Engineer: The target is holo-[acyl-carrier-protein] synthase from Hydrogenobaculum sp.: MLGIDIIKNIRIAKALERFGYHFLNRVYTEYEINLCKMNVECLSGRFAAKEASIKAFSFLSIRRFSFRDFEVVKSKNGIPELRIKDAYINDFLKAQKLKPFISISHEKEFSVAVCYITKEERIC

The starting antibody Fv, with chains prefixed H: and L: and each numbered sequentially, is: VH: QVQLQQSGPRLVRPSQTLSLTCAISGDSISKPLSVWSWIRQSPSRGLEWLGRTLYATRWDNEYAVSVKSRITVNPDTSRNQFTLQLNSVTPEDTALYYCARRVITEDKNAFDYWGQGTLVTVSS VL: QSALTQPASVSGSPGQSITISCTGTSSEPPDLFVVTWYQQHPDKAPKVLLYYNDQRASGVSSRFSGSKSGNTASLTISGLQAEDQADYHCSSLTDEEGLVFGGGTKLTVL

The two are predicted to dock like this:
């Protein structure tokens, strides 16, 4: 299952300008806020990734998802990875042998992200 | 410490362009989510926000509806300053003009540093 | 609608509490209404008192407090003192008109 989202970075900047921490706390986890701080590009990429994930996960027909159901973490190689905050959803993905993947890209004034849910592939 | 130093003419004739400059020391104009603003004050209208320039991933300008057709706010990164241009002035534009920085952090959102003020008189 | 309405003046005696209102007329939902309060003494630039309706800025006395109900924000000054005599301004950022200041309130300490 596939979801994609694109956002203008300035939209995030305007939300920060108006609502500050209230916007951050409504959309992002503490991990993400500590990682990005007030960096607009960092926040915009994660916003797009969370939207893309909401779209991709809607194909599973489990429930409606929100931004805080997803957390975009940085791997040891600096690559963004999706973490699911809901234990039930993690258990469902394990039972169905599904794994989500994300990718984030930036171009000038935009951030774009994709979320792809496929069968889990083990390296070993 | 952040300091904002204003310069520009104090007398402008009707129909001419009012031009003011705000020079910044102790901070960078291009620091992300720094909001650089022009505000004026008169006995009849009180404090009036005129507009601002904001750097996120690009410069974004926003202006008060009352002056939108006549105003330009320009950042100048090479001189670490920003300017106000207000075209076609009338005596109603007579006011004390301030430049100000608005700080936006996780817990703050307010004008924290102001220029010294420039009293501009529009008269023939 | 974007105007912020404040009373033109308020007065009180030392030791009393006074409240200054700031009412928005925006069509936006009330939970999007967020106010910053400033104090301004004569011949000086405004100084921030409260962020986000009720959060005191560093160095601001606990005698200053804020609240919001619907589209009306309130600044309360308890234990009124002579140095509280000043102009008080509210401001809010809107999507349609940008940042707006209220008309200002002159507080007189009797």
């Amino acid at each position: 299952m596939l979801g994609i989202d694109i956002i203008k970075n300035i939209r995030i900047a305007k939300a920060l300008e108006r609502f500050g921490y209230h916007f951050l706390n409504r959309v992002y986890t503490e991990y993400e806020i500590n990682l990005c701080k007030m960096n607009v590009e960092c926040l915009s990429g994660r916003f797009a990734a969370k939207e893309a994930s909401i779209k991709a996960f809607s194909f599973l027909s489990i429930r409606r998802f929100s931004f805080r159901d997803f957390e975009v973490v940085k791997s040891k190689n600096g690559i963004p990875e999706l973490r699911i905050k809901d234990a039930y959803i993690n258990d469902f993905l394990k039972a169905q042998k599904l794994k989500p993947f994300i990718s984030i890209s930036h171009e000038k004034e935009f951030s774009v992200a994709v979320c792809y849910i496929t069968k889990e592939e083990r390296i070993c | 410490q952040v300091q904002l130093q204003q310069s520009g003419p104090r007398l402008v004739r009707p129909s001419q362009t009012l031009s003011l400059t705000c020079a910044i020391s102790g901070d960078s104009i291009s620091k992300p989510l720094s909001v650089w603003s022009w505000i004026r004050q008169s006995p009849s209208r009180g404090l009036e926000w005129l507009g601002r320039t904001l750097y996120a991933t690009r410069w974004d300008n926003e202006y008060a509806v009352s002056v939108k057709s006549r105003i330009t706010v320009n950042p100048d990164t090479s001189r670490n300053q920003f300017t106000l241009q207000l075209n076609s002035v009338t005596p109603e534009d007579t006011a004390l003009y301030y430049c100000a920085r608005r700080v936006i952090t996780e817990d703050k959102n307010a004008f924290d540093y102001w220029g010294q003020g420039t009293l501009v008189t529009v008269s023939s | 609608q974007s105007a912020l309405t404040q009373p033109a003046s308020v007065s009180g005696s030392p030791g009393q509490s006074i409240t200054i209102s700031c009412t928005g007329t925006s069509s936006e939902p009330p939970d999007l209404f967020v106010v910053t309060w400033y104090q301004q003494h004569p011949d000086k630039a405004p100084k921030v008192l409260l962020y986000y309706n009720d959060q005191r800025a560093s160095g601001v006395s606990s005698r200053f407090s804020g609240s919001k109900s619907g589209n009306t924000a309130s600044l309360t000054i308890s234990g009124l003192q002579a140095e509280d005599q000043a102009d008080y301004h509210c401001s809010s950022l809107t999507d349609e008109e940008g940042l707006v200041f209220g008309g200002g309130t002159k507080l007189t300490v009797l």

Analyst: Every structure and binding verdict here is computed rather than measured.

Engineer: Does the variant with H:Ala56 to Ile, H:Asp60 to His and H:Glu106 to Met bind less well than the start?

Analyst: Yes, far less well, by prediction. The original residues rest against target Val40, Ile10 and Tyr21, respectively. The variant has no reliable pose, so contacts cannot explain the drop.

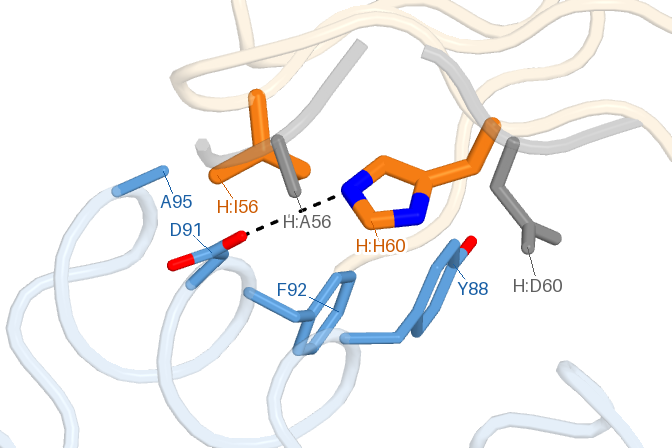
H:Ala56 to Ile and H:Asp60 to His, with old side chains (gray) overlaid on the new pose (orange) beside target Tyr88, Asp91 and Phe92 (blue). These views use one predicted model apiece and draw its polar contacts as dashes; the text counts only contacts that most of the models share.

Engineer: Give a verdict on H:Glu106 to Val with H:Asn109 to Tyr: tighter, looser or the same?

Analyst: Much looser, as modelled. H:Glu106 originally touches target Tyr21, and H:Asn109 hydrogen-bonds to the backbone of target Glu17. Where their replacements sit is uncertain.

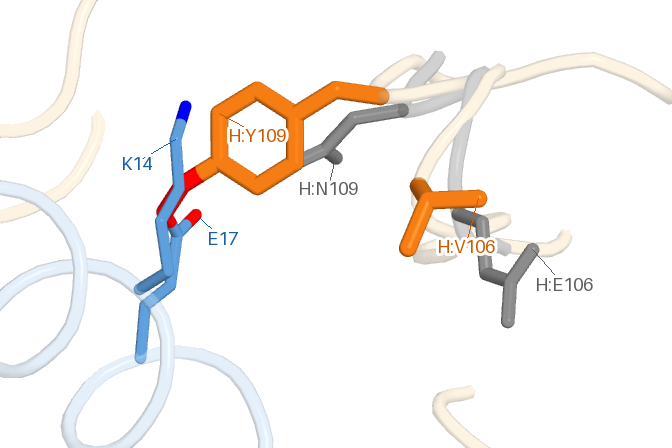
H:Asn109 to Tyr and H:Glu106 to Val, old binder overlaid on the new pose, with target Lys14 and Glu17.

Engineer: True or false: H:Leu54 to Phe with H:Glu106 to Arg changes binding very little.

Analyst: False; predicted binding improves, making this the running best. In CDR-H2, leucine only grazes target Glu17, whereas the larger phenylalanine covers Ile10 and Ala13. In CDR-H3, arginine lies against target Leu24 and Ile33, hydrogen-bonds to Asn25 and pairs with the oppositely charged Glu30. Either substitution could account for the gain.

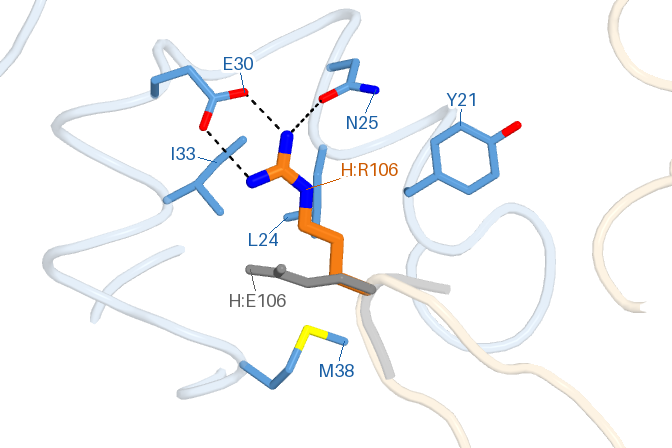
H:Glu106 to Arg, with target Tyr21, Leu24, Asn25, Glu30 and Ile33.

Engineer: True or false: H:Pro32 to Ser, H:Ser34 to Thr and H:Asp107 to Thr would cost some binding.

Analyst: True, a loss is predicted. None of these positions grips the target before or after. The effect may be indirect, since L:Glu28 loses its salt bridge to target Arg18 and L:Leu32 leaves target Phe19.

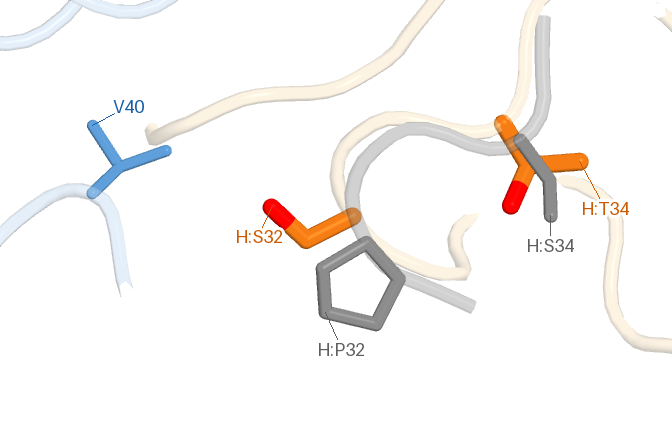
H:Pro32 to Ser and H:Ser34 to Thr, with target Val40.

Engineer: With H:Lys31 to Arg, H:Arg58 to Leu, H:Arg102 to Ser and L:Asn53 to Asp, is the binder stronger or weaker?

Analyst: Stronger, by prediction, and all four carry forward. H:Leu58 gives up a salt bridge to target Glu109 but nestles against Lys108 and Glu109, while neighbouring H:Thr57 gains a hydrogen bond to that lysine's backbone. H:Ser102 drops the arginine's bonds to target Glu17, and the other two make no lasting contact. A better CDR-H2 fit may outweigh the lost charge pairs.

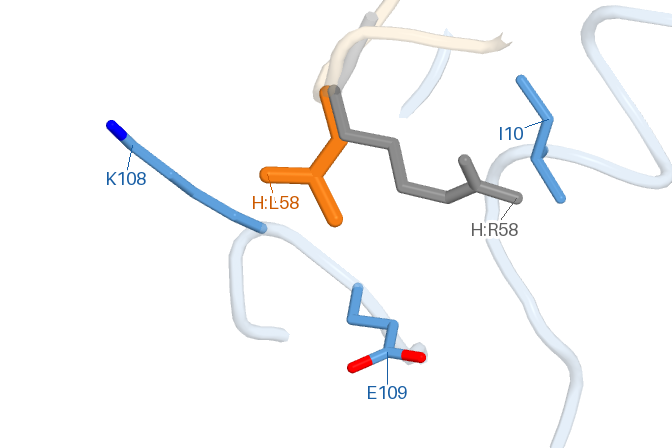
H:Arg58 to Leu, with target Ile10, Lys108 and Glu109.

Engineer: Does the variant with H:Pro32 to Ser, H:Ala110 to Gly and H:Phe111 to Leu bind less well than the running best?

Analyst: No, it is predicted to bind better and becomes the running best. None holds the target directly, so the loops may be settling differently. H:Leu33 gains contact with target Ala13, H:Phe54 with target Lys14, and L:Tyr52 with the backbone of target Leu16, although H:Arg106 loses its salt bridge.

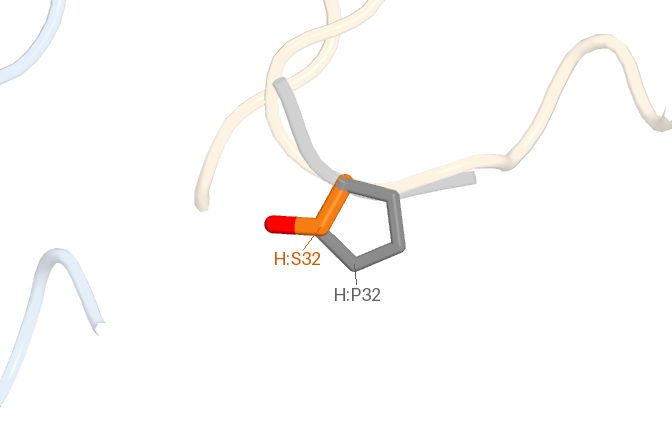
H:Pro32 to Ser, with no target residue near enough to draw.

Engineer: Your verdict on H:Asp60 to Tyr with H:Asn109 to Tyr?

Analyst: Looser, as computed. H:Tyr60 still touches target Ile10 but lacks the charge to pair with Lys14. H:Tyr109 leans on target Glu17 without asparagine's backbone hydrogen bond. Aromatic bulk seems a poor exchange for these polar links.

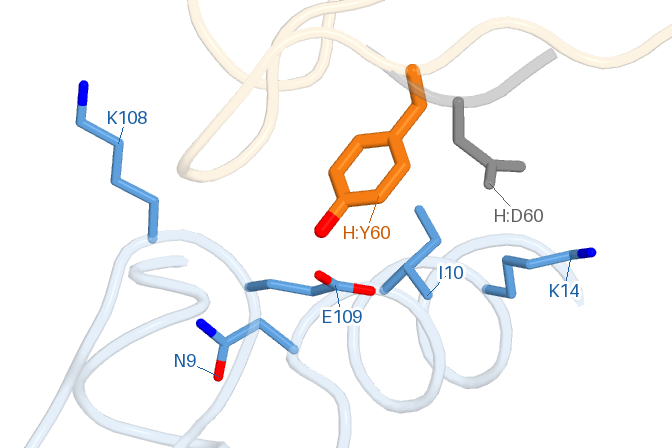
H:Asp60 to Tyr, with target Ile10 and Lys14.

Engineer: True or false: H:Arg31 to Lys, H:Ser102 to Arg and H:Asp107 to Thr make little difference.

Analyst: False; predicted binding deteriorates sharply. H:Arg102 regains its salt bridge to target Glu17, H:Thr107 loses a faint contact with target Tyr21, and H:Lys31 stays unengaged. Meanwhile H:Thr57 leaves target Val40 and Glu41, so a restored salt bridge need not mean a better overall fit.

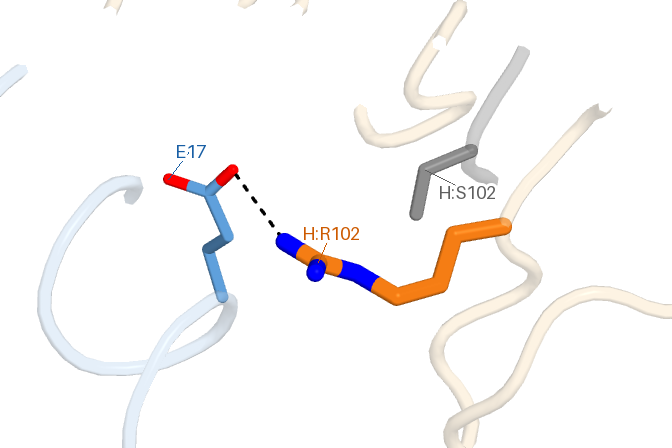
H:Ser102 to Arg, with target Glu17.

Engineer: True or false: H:Arg52 to His, H:Leu58 to Ser, H:Thr105 to Phe and L:Tyr52 to Arg would sacrifice binding.

Analyst: True, with a large predicted loss. In the running best, H:Arg52 pairs with target Glu17, H:Leu58 meets target Lys108 and Glu109, and H:Thr105 skims the surface. L:Tyr52 hydrogen-bonds to the target backbone at Leu16, Glu17 and Gly20. No dependable pose emerges to show which change matters.

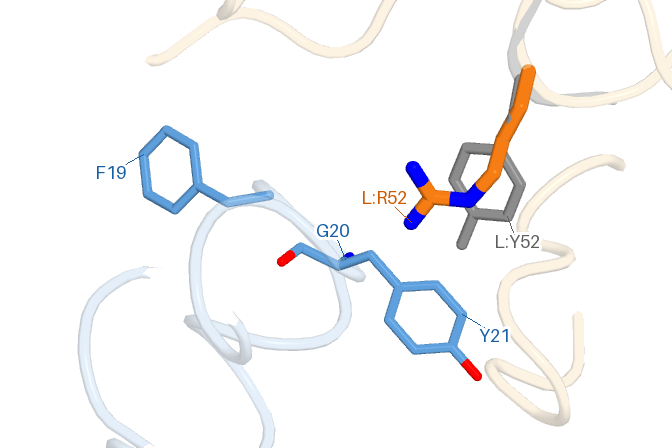
L:Tyr52 to Arg, old binder overlaid on the new pose, with target Phe19, Gly20 and Tyr21.

Engineer: Would H:Val35 to Lys with H:Ala56 to Val make a stronger or weaker binder?

Analyst: Far weaker, as modelled. Both positions go from glancing to steady contact, lysine pairing with target Glu17 and valine meeting Ala13 and Val40. However, H:Leu33 loses those same two nonpolar partners, suggesting that the added bulk displaces existing packing.

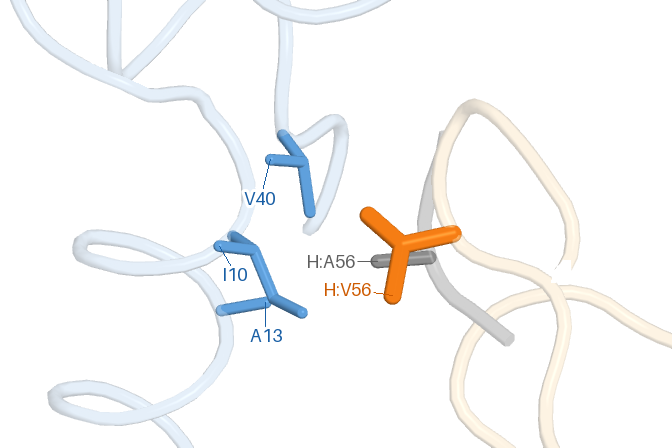
H:Ala56 to Val, with target Ile10, Ala13 and Val40.

Engineer: Does the variant with H:Thr57 to Ile and H:Asn109 to Tyr bind less well?

Analyst: Yes, the predicted drop is large. Isoleucine keeps threonine's contacts with target Asn9, Val40 and Glu41 but has no hydroxyl for the Lys108 backbone. H:Tyr109 again forfeits the bond to target Glu17. Packing apparently cannot replace these hydrogen bonds.

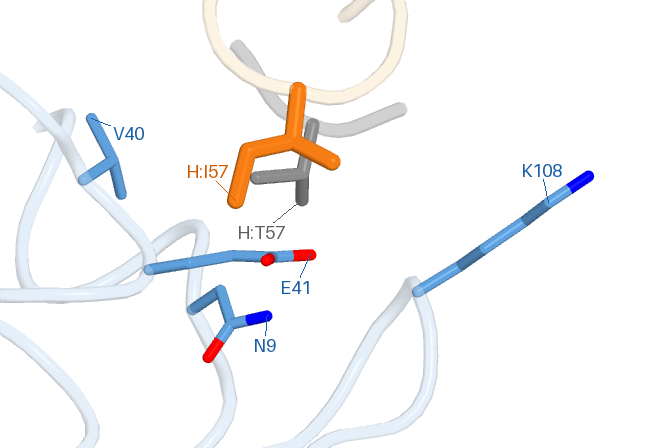
H:Thr57 to Ile, with target Asn9, Val40, Glu41 and Lys108.

Engineer: Tighter, looser or the same for H:Arg52 to Lys, H:Ile104 to Val, L:Leu32 to Glu and L:Leu93 to Asp?

Analyst: Looser, by prediction. The first three keep their main contacts. L:Asp93, though, puts a negative charge beside target Glu17, where leucine offers a nonpolar surface. Repulsion is a plausible cause, but it is not isolated.

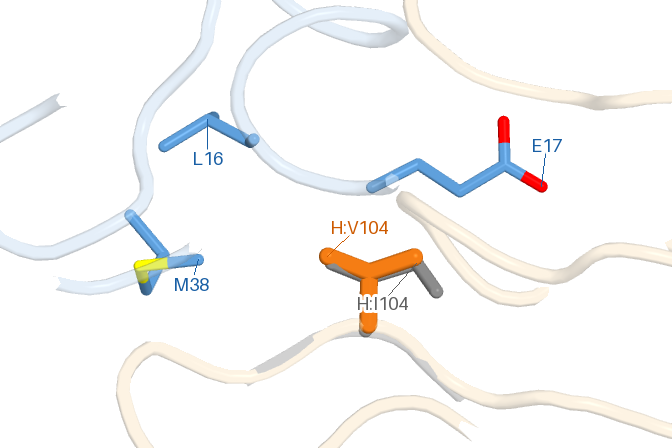
H:Ile104 to Val, with target Leu16, Glu17 and Met38.

Engineer: True or false: H:Asn109 to Thr with L:Tyr52 to His leaves binding much the same.

Analyst: False; computed binding deteriorates. Threonine touches target Glu17 and histidine touches Phe19, but neither keeps its predecessor's hydrogen bonding to the target backbone, perhaps for lack of reach.

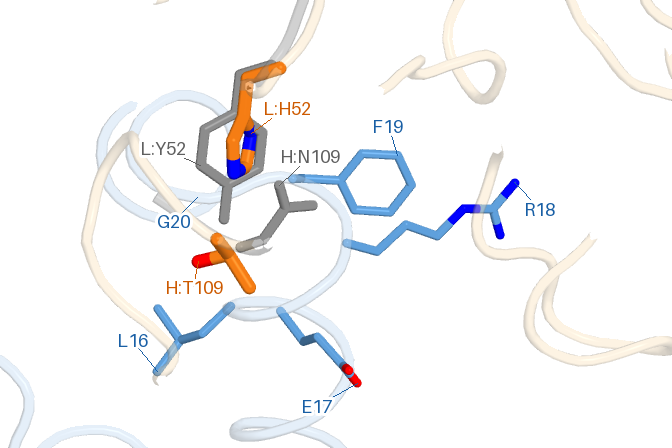
L:Tyr52 to His and H:Asn109 to Thr, with target Leu16 through Gly20.

Engineer: True or false: H:Asp60 to Ala, H:Ile104 to Phe, H:Thr105 to Glu and L:Val34 to Ile would cost binding.

Analyst: True, by prediction. Alanine removes aspartate's salt bridge to target Lys14 and hardly reaches Ile10. H:Phe104 adds contact with target Ala13, but H:Leu33 and H:Phe54 lose it, possibly through crowding. The other two positions keep their contacts.

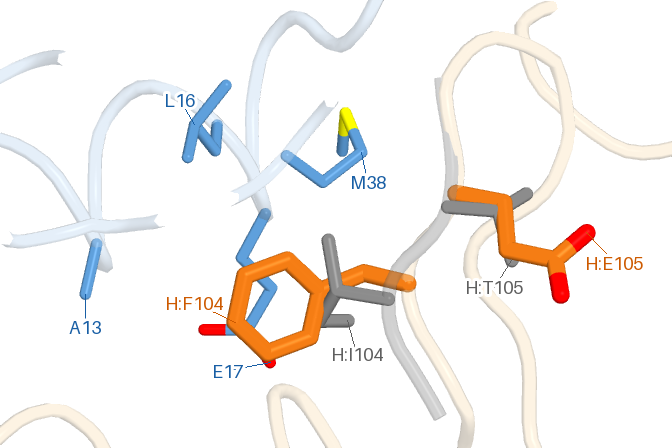
H:Ile104 to Phe and H:Thr105 to Glu, with target Ala13, Leu16, Glu17 and Met38.

Engineer: Stronger or weaker with H:Asp60 to Ser, L:Leu32 to Asp and L:Gln55 to Glu?

Analyst: Weaker, as modelled. L:Asp32 retains the contacts with target Arg18 and Phe19, and L:Glu55 adds a hydrogen bond to target Tyr21. H:Ser60 loses the salt bridge to target Lys14. H:Glu62 picks it up, but that may not compensate.

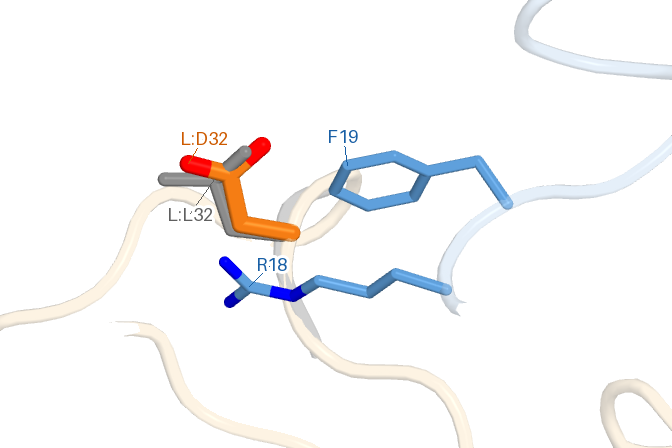
L:Leu32 to Asp, with target Arg18 and Phe19.

Engineer: Does the variant with H:Ile104 to Lys and L:Tyr52 to Trp bind less well?

Analyst: Yes, predicted binding falls steeply. Lysine brings charge where isoleucine lies against target Leu16 and Glu17, and tryptophan lacks tyrosine's hydrogen-bonding hydroxyl. With no trustworthy pose, both explanations are conjecture.

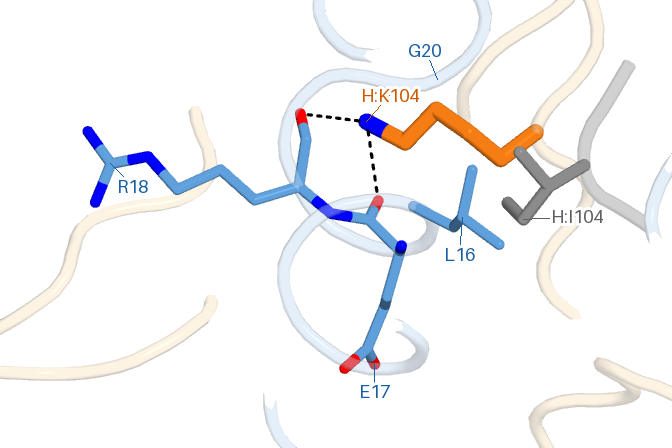
H:Ile104 to Lys, old binder overlaid on the new pose, with target Leu16, Glu17, Arg18 and Gly20.

Engineer: Which design is best overall?

Analyst: The sixth variant, predicted to bind far better than the start. It carries H:Arg31, H:Ser32, H:Phe54, H:Leu58, H:Ser102, H:Arg106, H:Gly110, H:Leu111 and L:Asp53.

Its sequence is: VH: QVQLQQSGPRLVRPSQTLSLTCAISGDSISRSLSVWSWIRQSPSRGLEWLGRTFYATLWDNEYAVSVKSRITVNPDTSRNQFTLQLNSVTPEDTALYYCARSVITRDKNGLDYWGQGTLVTVSS VL: QSALTQPASVSGSPGQSITISCTGTSSEPPDLFVVTWYQQHPDKAPKVLLYYDDQRASGVSSRFSGSKSGNTASLTISGLQAEDQADYHCSSLTDEEGLVFGGGTKLTVL

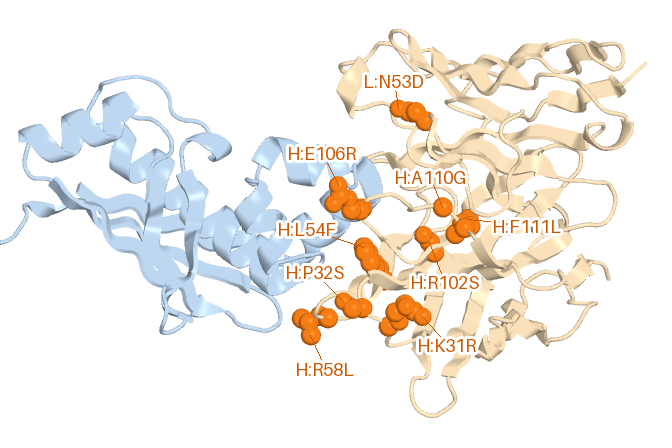
The final complex, with the target pale blue, the binder pale orange and substituted side chains as orange spheres.

Engineer: What does this target want from a binder?

Analyst: The predictions favor nonpolar cover along the target helix from Ile10 to Phe19, supplied by H:Leu33, H:Phe54, H:Ile104, L:Leu32 and L:Leu93. They favor opposite charges around it: H:Asp60 for target Lys14, H:Arg52 for target Glu17, and L:Glu28 and L:Asp95 for target Arg18. Polar H:Thr57, H:Asn109 and L:Tyr52 hold the target backbone, while H:Leu58 and H:Arg106 add packing.

They disfavor giving up those backbone hydrogen bonds, crowding target Ala13, placing an acid beside target Glu17, or adding salt bridges at the expense of packing. Because every variant combines substitutions, each preference remains an inference.